Target, phage DNA packaging protein from Eubacteriales (possibly one domain of it): MAEISAELINSAKGWLRIGSRDEEIRQVVEACLMDLLIGGVVKVDPEDPLIQQALKLYLKSQFGYDSNAETFGQAYEHLKAALALCGDYNRR
Starting design, a nanobody (VHH): QVQLVESGGGLVQAGGSLRLSCAASESISSINALGWFRQAPGPEREFVATIITAVGKTYYRNSVKGRFTISRDNAKNTVYLQMNNMKPEDTAVYYCAALYLTSSGIYTMEDYWGQGTQVTVSS

Structure prediction before any mutation:
């Protein structure tokens, strides 16, 4: 079972502007990574800028503090679909 | 290595309902995602439904959305597929899958499968 690095958790906290809730954030990061993999995005590199953008959008959709959560969720689904069709991301 | 055992398959009339069960040999709360796939008498295994365990989010193949429901019972280490308003095109062998997040520099997925249970929908 993979561990989510402290660096990624800290990045996620920065994207959300949250100083706590590390375990909750970890679970949502894990869920996003699984969602990408199930959806056919199979080269999920946590240092890749588009993977980071997907994580950012997903996290903002799940931790949404305002009316923009649905918009972030739609953007995430759009990016996921695009990555799943891109050869750089859908091949092992 | 997790072992998965499906049950609850059988013959049902069109419009009927059936509930599949998948018992896991490990705690299902430790599995990153659980899912159901099916293989009709044609060549390809197709996605039916998944649940991502950490957040409980579910996904469905469009042709089953609104008719099928994936759920779980952590105390029984069991995931379920409730199939309502069944159609002849739902006829297939149904497989339970356990999906684990893995890492070796990048994130990848490891999958484990049950042996399947036959579902047949007569018209």
């Amino acid at each position: 079972m993979a561990e989510i690095s402290a660096e990624l958790i800290n990045s996620a906290k920065g994207w959300l502007r949250i100083g706590s809730r590390d375990e909750e954030i970890r679970q949502v990061v894990e869920a996003c990574l699984m969602d990408l993999l199930i959806g056919g995005v199979v080269k999920v590199d946590p240092e890749d800028p588009l993977i980071q953008q997907a994580l950012k959008l997903y996290l903002k959709s799940q931790f949404g503090y305002d009316s923009n959560a649905e918009t972030f969720g739609q953007a995430y689904e759009h990016l996921k679909a695009a990555l799943a069709l891109c050869g750089d991301y859908n091949r092992r | 290595q997790v072992q998965l055992v499906e049950s609850g398959g059988g013959l049902v009339q069109a419009g009927g309902s059936l509930r599949l069960s998948c018992a896991a040999s490990e705690s299902i709360s430790s599995i990153n995602a659980l899912g159901w796939f099916r293989q009709a008498p044609g060549p390809e295994r197709e996605f039916v439904a998944t649940i991502i365990t950490a957040v409980g989010k579910t996904y469905y193949r469009n042709s089953v959305k609104g008719r099928f429901t994936i759920s779980r019972d952590n105390a029984k280490n069991t995931v379920y597929l409730q199939m309502n308003n069944m159609k002849p095109e739902d006829t297939a062998v149904y497989y339970c899958a356990a999906l684990y997040l893995t890492s070796s520099g990048i994130y990848t997925m490891e999958d484990y499968w049950g042996q399947g249970t036959q579902v047949t929908v007569s018209s």

Residues are numbered sequentially along each chain as shown, so the nanobody numbers may differ from standard antibody schemes. The binding site on the target combines helical residues, among them Glu30, Ala31, Leu33, Met34, Asp35, Leu37, Ile38, Tyr58 and Glu77, with two loop stretches, Met1 to Ser5 and Val42 to Pro46. It offers a nonpolar helical surface bordered by acidic side chains, with the basic residues Arg26 and Lys80 also nearby. In the starting design, CDR1 contributes Asn32, which hydrogen-bonds to target Glu30. CDR2 lies over the helices through Ile52, Ala54, Val55 and Tyr59, and CDR3 covers the nonpolar surface and both loops through Leu99, Leu101, Ile106, Tyr107 and Met109. The structures are computed, and so are the outcomes: no laboratory measurement was made, and each effect is judged from how a structure prediction model scores the interface. Each design is compared with the parent sequence, meaning the best design so far.

The first design carries K57R/T102V, one edit in CDR2 and one in CDR3, and is predicted to stabilize the complex. Lys57 only grazes target Tyr58, Gln62 and Glu77, whereas Arg57 hydrogen-bonds to Tyr58. Position 102 touches target Ala2 lightly with either side chain. Nearby, binder Tyr107 gains a hydrogen bond to the backbone of target Ser5. Arginine keeps the positive charge of lysine and has more hydrogen-bonding capacity, which may help, but the two edits are not separated. Both enter the parent sequence.

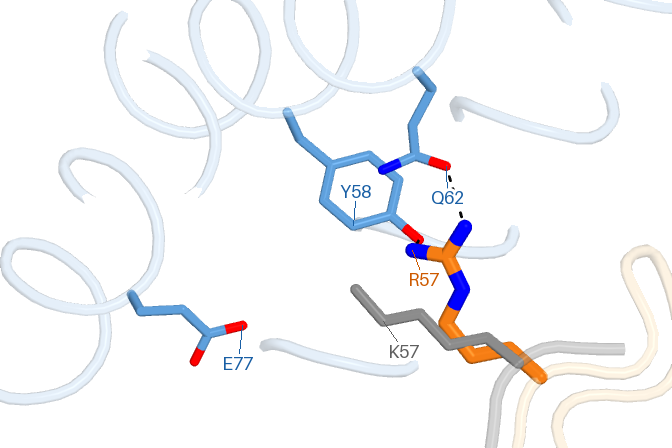
Close-up of K57R, with the old side chain in gray, the new one in orange and target residues Tyr58, Gln62 and Glu77 in blue. Dashes in these pictures mark polar contacts in a single prediction; the text counts only contacts that most of the models share.

The edits R57K/L99M come next, and affinity is expected to stay about the same. Lys57 loses the hydrogen bond to target Tyr58 and returns to light contact with Tyr58 and Gln62. In CDR3, Met99 rests against target Ile38 just as Leu99 does. The Tyr107 hydrogen bond to the Ser5 backbone also disappears. These losses carry no visible net cost, perhaps because L99M offsets them, though the pair cannot show this. The parent sequence keeps Arg57 and Leu99.

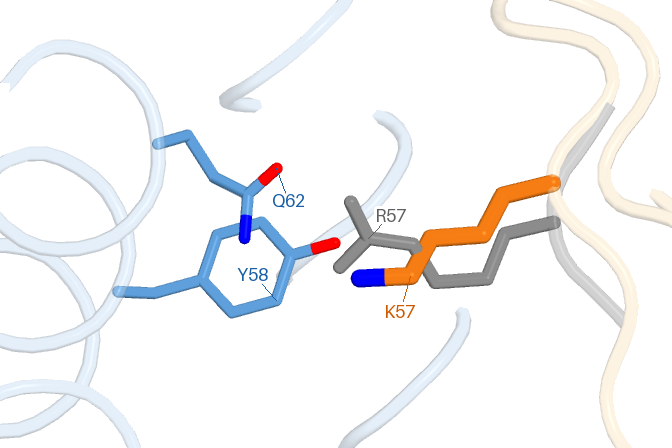
Close-up of R57K beside target residues Tyr58 and Gln62.

With T53R/L99M, the complex is predicted to be more stable. Thr53, in CDR2, has no steady partner on the target, while Arg53 forms a salt bridge with Glu30 and lies against Met1. Met99 again keeps the contact with target Ile38. Binder Ala54 gains contacts with Glu30 and Ala31, and Val55 gives up its contact with Ala31. The new pairing of opposite charges is a likely contributor, although the share owed to L99M is unknown. Both edits join the parent sequence.

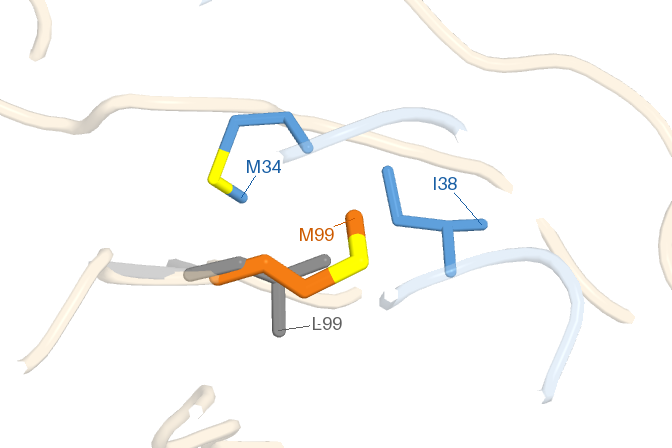
Close-up of L99M beside target residues Met34 and Ile38.

M99E, a single edit in CDR3, is predicted to destabilize the complex strongly. In the parent sequence, Met99 packs against target Ile38, close to Met34 and Leu37. For Glu99 the model gives no trustworthy placement, so no new contacts can be read. An acidic side chain is a poor match for nonpolar neighbors, which probably accounts for much of the loss. Met99 stays.

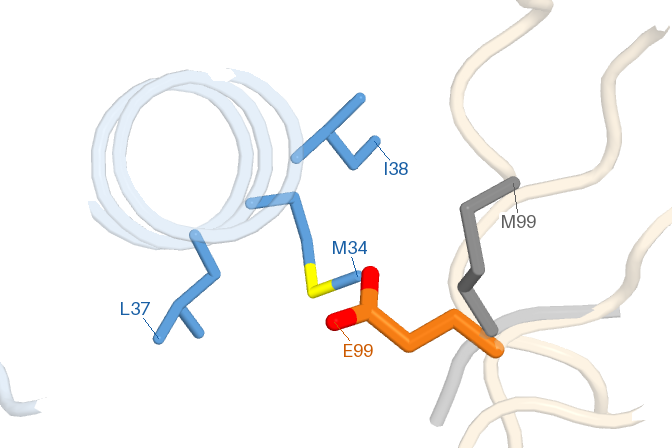
Close-up of M99E, laid onto the earlier design's pose, with target residues Met34, Leu37 and Ile38.

The next design combines R53T in CDR2 with I106T in CDR3, and is expected to reduce affinity. Thr53 loses both the salt bridge to target Glu30 and the contact with Met1. Thr106 still touches Asp45 but no longer reaches Lys43, which Ile106 also covers. Around them, binder Ala54 loses Glu30 and Ala31, while Val55 regains Ala31. Loss of the charge pairing is a plausible cause, but I106T may contribute as well. The parent sequence is unchanged.

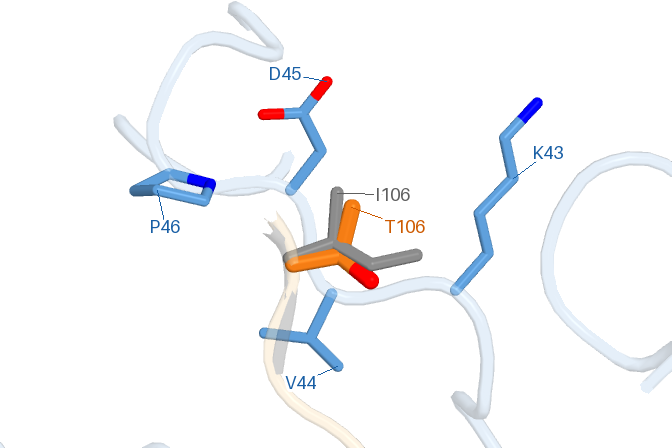
Close-up of I106T beside target residues Lys43, Val44, Asp45 and Pro46.

Y100G/T108N places two edits in CDR3 and is predicted to destabilize the complex by a wide margin. Before the change, both positions are peripheral: Tyr100 brushes target Met34, and Thr108 brushes Leu37 and Val42. Afterward the predicted interface is too uncertain to show what replaces them. Glycine has no side chain and makes a loop more flexible, which could disturb CDR3, but the effect of either edit alone is unknown. Neither is kept.

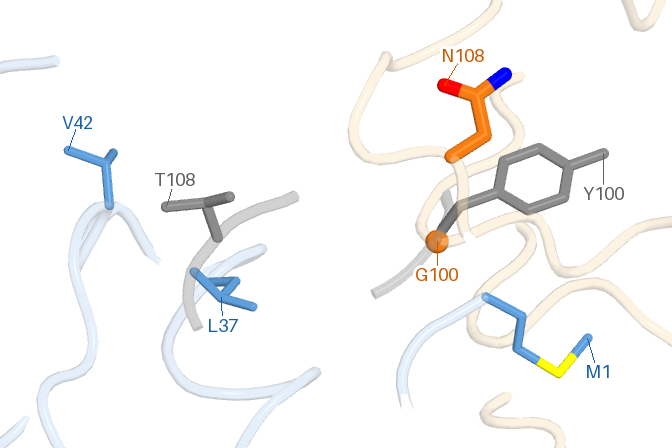
Close-up of Y100G and T108N, laid onto the earlier design's pose, with target residues Met1, Leu37 and Val42.

L101F/S103D also alters CDR3, and a large drop in affinity is expected. Leu101 packs on target Leu33 and Met34 while its backbone hydrogen-bonds with the backbone of Ala2. Phe101 touches more of the target, adding Ile4, Glu30 and Leu37, yet that backbone bond is gone. Position 103 stays in light contact with Ala2, and binder Tyr107 loses Leu8. The bulkier aromatic ring may force the loop to shift, so that wider contact does not compensate, though S103D could share the blame. The parent sequence retains Leu101 and Ser103.

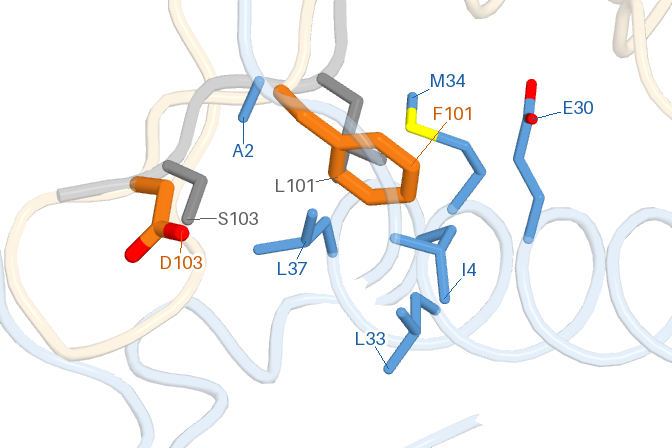
Close-up of L101F and S103D beside target residues Ala2, Ile4, Glu30, Leu33, Met34 and Leu37.

T108S is tried alone in CDR3, and the predicted stability hardly moves. Thr108 and Ser108 both make only light contact with target Leu37 and Val42. The two side chains are small and carry a hydroxyl group, so a similar result is unsurprising. Without a gain, Thr108 remains in the parent sequence.

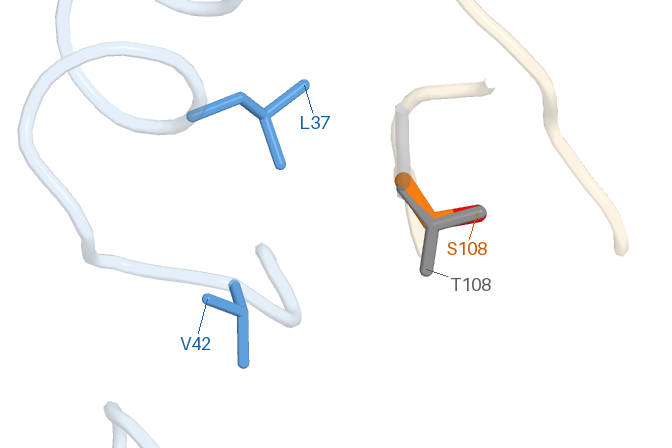
Close-up of T108S beside target residues Leu37 and Val42.

Y107W, another single CDR3 edit, is predicted to destabilize the complex severely. Tyr107 packs on target Leu8, Leu33 and Pro46, its side chain hydrogen-bonds to the backbone of Ser5, and its own backbone pairs with that of Val44. Trp107 keeps the Val44 pairing and the contacts with Leu33 and Pro46, and adds Ala2, Glu3 and Ile4. It loses Leu8 and the Ser5 hydrogen bond. Tryptophan is larger and lacks the tyrosine hydroxyl, so it may fit this spot less well. Tyr107 stays.

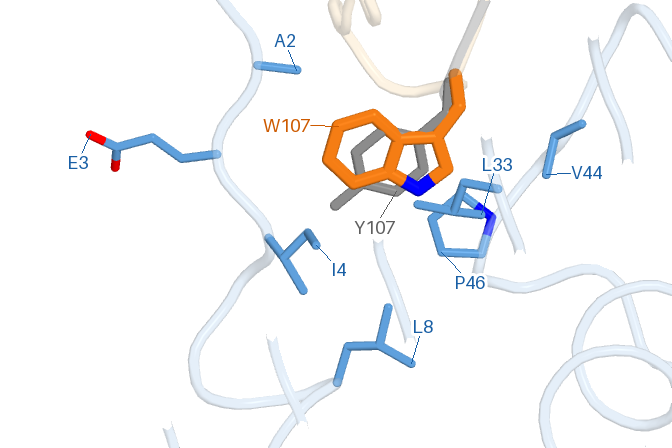
Close-up of Y107W beside target residues Ala2, Glu3, Ile4, Leu8, Leu33, Val44 and Pro46.

R53Y/L101V joins a CDR2 edit to a CDR3 edit, and is expected to reduce affinity greatly. Tyr53 finds no steady partner, so the salt bridge to target Glu30 and the contact with Met1 are lost. Val101 keeps the backbone bond with Ala2 but trades Leu33 and Met34 for Leu37. Asn32 also loses its hydrogen bond to Glu30, and Ala54 its contacts with Glu30 and Ala31. Tyrosine cannot replace the positive charge of arginine, and that may explain part of the drop; the share due to L101V is unresolved. Neither edit is adopted.

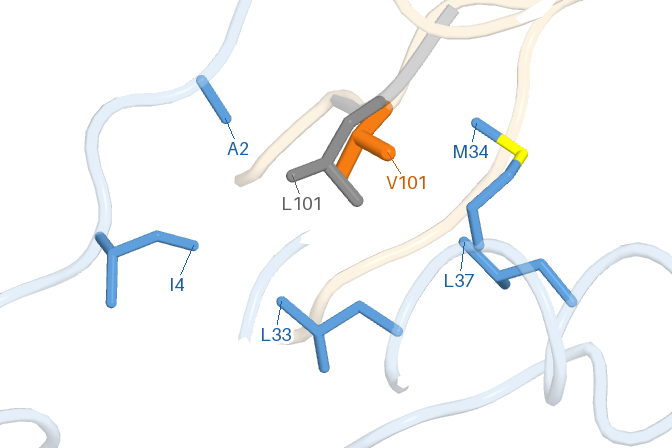
Close-up of L101V beside target residues Ala2, Ile4, Leu33, Met34 and Leu37.

N32K changes CDR1 alone, and the complex is predicted to become much less stable. Asn32 hydrogen-bonds to target Glu30 and packs on Met34. Lys32 keeps Met34 and forms a salt bridge with Glu30, but Arg53 then loses its own salt bridge to that same residue, along with its contact with Met1. Val55 gains Ala31 and Leu101 gains Glu30, while Ala54 loses Glu30. A second positive charge probably competes with Arg53 for one acidic partner. The parent sequence keeps Asn32.

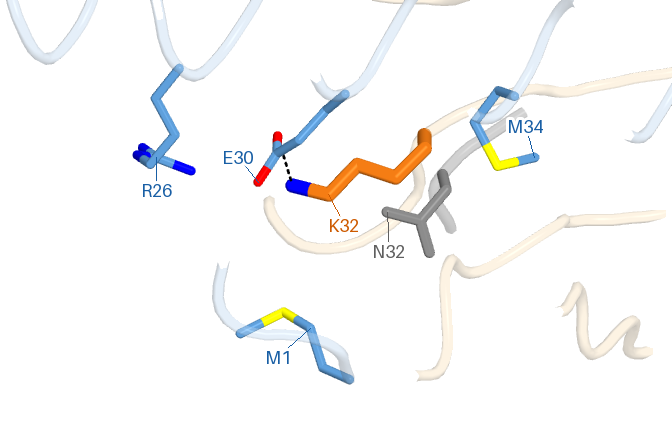
Close-up of N32K beside target residues Met1, Arg26, Glu30 and Met34.

M99Y/Y100P edits neighboring CDR3 residues and is predicted to destabilize the complex sharply. Met99 covers target Ile38, and Tyr100 lightly touches Met34. The variant's interface is not modelled reliably enough to describe new contacts. Proline restricts the backbone and may upset the loop, but the larger, more polar Tyr99 is an equally open explanation. Both positions revert to the parent sequence.

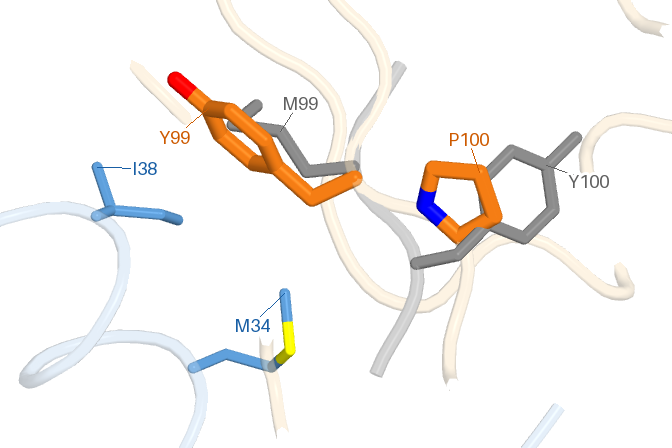
Close-up of M99Y and Y100P, laid onto the earlier design's pose, with target residues Met34 and Ile38.

Y59M, made alone in CDR2, is expected to enhance affinity. In the parent sequence Tyr59 only skims target Asp35 and Tyr58, and Met59 makes similarly light contact with Asp35 and Lys80. The larger change is at binder Arg57, which now forms salt bridges with Asp35 and Glu77. Replacing a polar ring with a nonpolar, flexible chain may leave Asp35 more available to that arginine. Met59 enters the parent sequence.

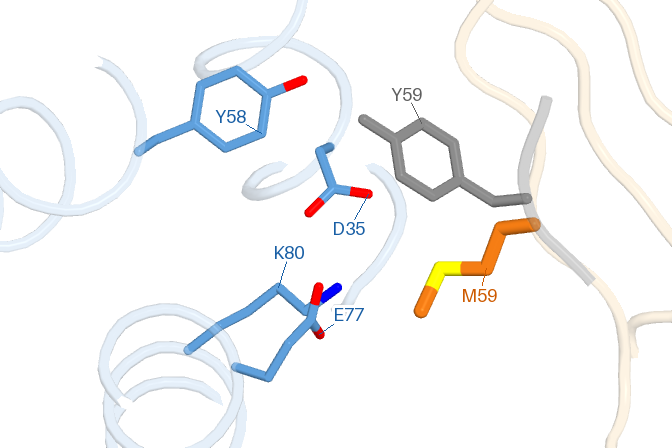
Close-up of Y59M beside target residues Asp35, Tyr58, Glu77 and Lys80.

I52W/V55M enlarges two CDR2 side chains and is predicted to destabilize the complex. Trp52 packs on the same target residues as Ile52: Ala31, Met34, Asp35 and Ile38. Met55 keeps Gln27 and Val28, and its backbone gains a hydrogen bond to Gln27. Elsewhere, Thr50 loses Ile38, and Arg57 gains a hydrogen bond to Tyr58 but no longer packs on Asp35 or Tyr58. The added bulk may disturb these neighbors, though the contacts alone do not settle the matter. Ile52 and Val55 remain.

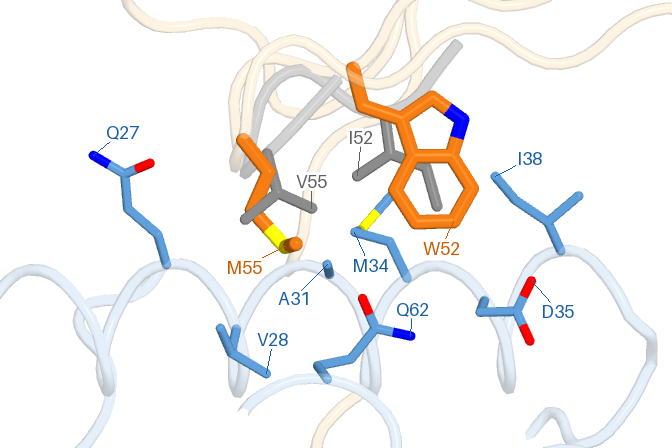
Close-up of I52W and V55M beside target residues Gln27, Val28, Ala31, Met34, Asp35, Ile38 and Gln62.

N32Y/I52F puts aromatic rings into CDR1 and CDR2, and a large loss of affinity is expected. Tyr32 packs on target Met1, Glu30 and Met34 and hydrogen-bonds to the backbone of Ala2, but the Asn32 hydrogen bond to Glu30 is gone. Phe52 keeps Ala31, Met34 and Asp35 and loses Ile38. Thr50 also leaves Ile38, Ala54 leaves Ala31 and Val55 leaves Val28, while Arg53 and Tyr107 pick up some contacts. Two larger rings may crowd the site, with neither edit isolated. The parent sequence stands.

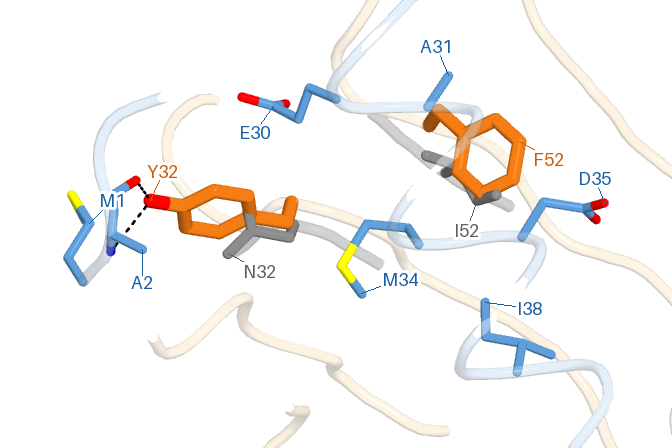
Close-up of N32Y and I52F beside target residues Met1, Ala2, Glu30, Ala31, Met34, Asp35 and Ile38.

L101P/Y107F, both in CDR3, is predicted to destabilize the complex heavily. Pro101 retains the backbone bond with target Ala2 and the contact with Met34 but loses Leu33. Phe107 keeps the backbone pairing with Val44 and gains Ala2 and Ile4, yet it loses Leu8 and the hydrogen bond to the Ser5 backbone. Phenylalanine has no hydroxyl with which to make that bond, a likely part of the cost, although L101P could matter as much. Neither edit is carried forward.

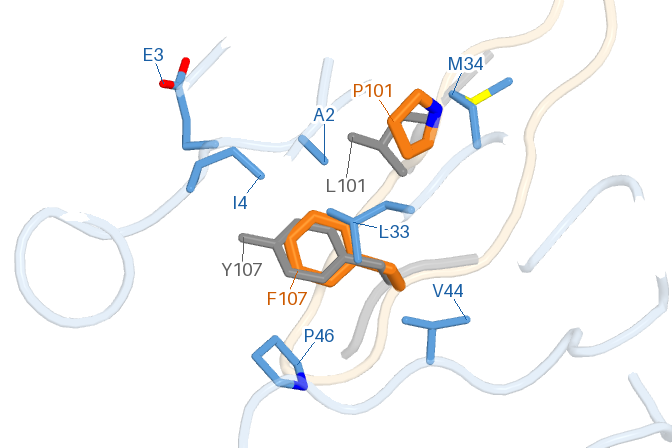
Close-up of L101P and Y107F beside target residues Ala2, Glu3, Ile4, Leu33, Met34, Val44 and Pro46.

N32H returns to CDR1 as a single edit, and affinity is expected to remain about level. His32 still packs on target Met34 and touches Glu30, but it does not form the hydrogen bond that Asn32 makes there. The other reported contacts hold. A modest polar side chain seems to be tolerated here even without that bond. Asn32 is kept because histidine brings no gain.

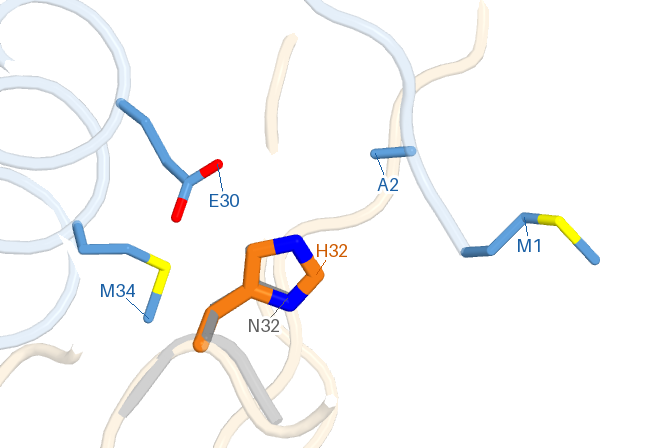
Close-up of N32H beside target residues Met1, Ala2, Glu30 and Met34.

I52F/L101Y pairs CDR2 with CDR3 and is predicted to destabilize the complex strongly. Phe52 again loses target Ile38 while keeping Ala31, Met34 and Asp35. Tyr101 reaches Glu3, Ile4 and Glu30 but gives up Leu33, and a side-chain hydrogen bond to the backbone of Ala2 replaces the former backbone pairing. Ala54 loses Glu30 and Ala31, and Val55 loses Gln27. The larger rings may disturb the surrounding packing, but the two effects cannot be told apart. Ile52 and Leu101 stay.

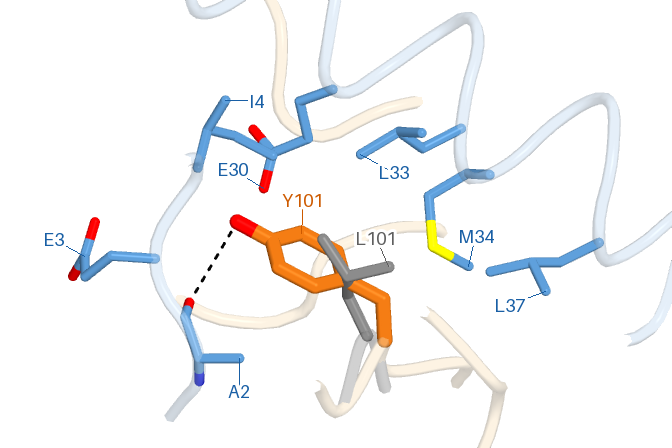
Close-up of L101Y beside target residues Ala2, Glu3, Ile4, Glu30, Leu33, Met34 and Leu37.

Y100R/V102D introduces two charged side chains into CDR3, and is expected to reduce affinity by a large amount. Tyr100 packs on target Met1, and Val102 lightly touches Ala2. The altered loop cannot be placed with confidence, so its contacts remain unknown. Charge beside these nonpolar residues is a reasonable suspect, though the result does not say which edit matters more. The parent sequence is retained.

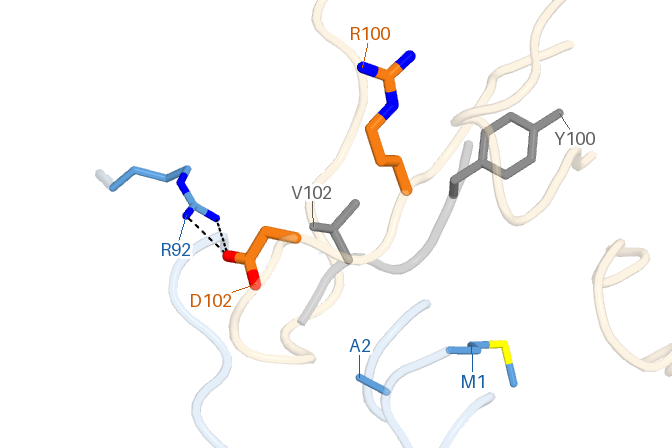
Close-up of Y100R and V102D beside target residues Met1, Ala2 and Arg92.

The best design overall is therefore the one that adds Y59M to K57R, T102V, T53R and L99M. It is predicted to bind far more strongly than the starting design, and its modelled interface is confident.
Best design: QVQLVESGGGLVQAGGSLRLSCAASESISSINALGWFRQAPGPEREFVATIIRAVGRTMYRNSVKGRFTISRDNAKNTVYLQMNNMKPEDTAVYYCAAMYLVSSGIYTMEDYWGQGTQVTVSS

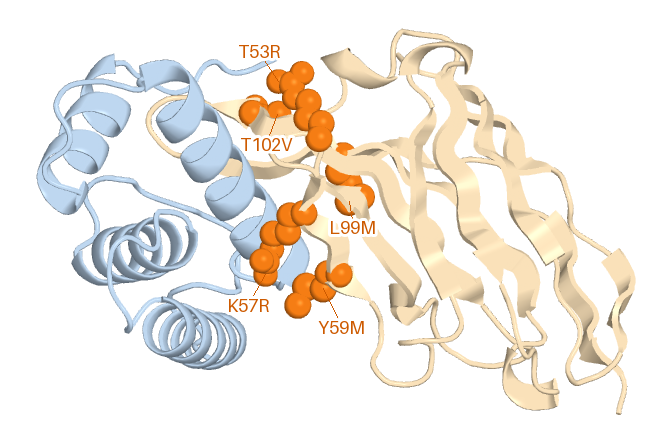
The whole complex of the best design, with the target in pale blue, the binder in pale orange and the side chains that differ from the start as orange spheres.

Taken together, the predictions favor a binder that covers the nonpolar helical surface and places positive charge beside its acidic edge. Position 99 needs an uncharged, nonpolar side chain against target Ile38: leucine and methionine both serve, while glutamate alone is very costly. Leucine is the safest choice at 101, where phenylalanine, valine, proline and tyrosine all appear in much weaker designs, though always beside another edit. Tyrosine suits 107, where it joins nonpolar packing to a hydrogen bond with the Ser5 backbone. Tryptophan fails there on its own, and phenylalanine fails in company.

At the acidic edge, arginine at 53 can pair with Glu30, and arginine at 57 can reach Asp35 and Glu77 once methionine occupies 59. The support for Arg53 comes from paired edits, and lysine at 57 gives a similar result when joined with L99M. Position 32 favors a modest polar residue such as asparagine or histidine, because lysine there draws Glu30 away from Arg53. Isoleucine at 52 is best left alone, since both larger aromatic replacements occur only in weaker designs, again never in isolation.

Some advice is looser. Threonine and serine are interchangeable at 108. Glycine, proline or arginine at 100 accompanies large predicted losses, so tyrosine is the cautious choice, and valine at 102 is acceptable although its own contribution is unknown. Above all, the predictions advise against acidic groups facing the nonpolar surface, a second positive charge competing for Glu30, and bulk added merely to touch more of the target.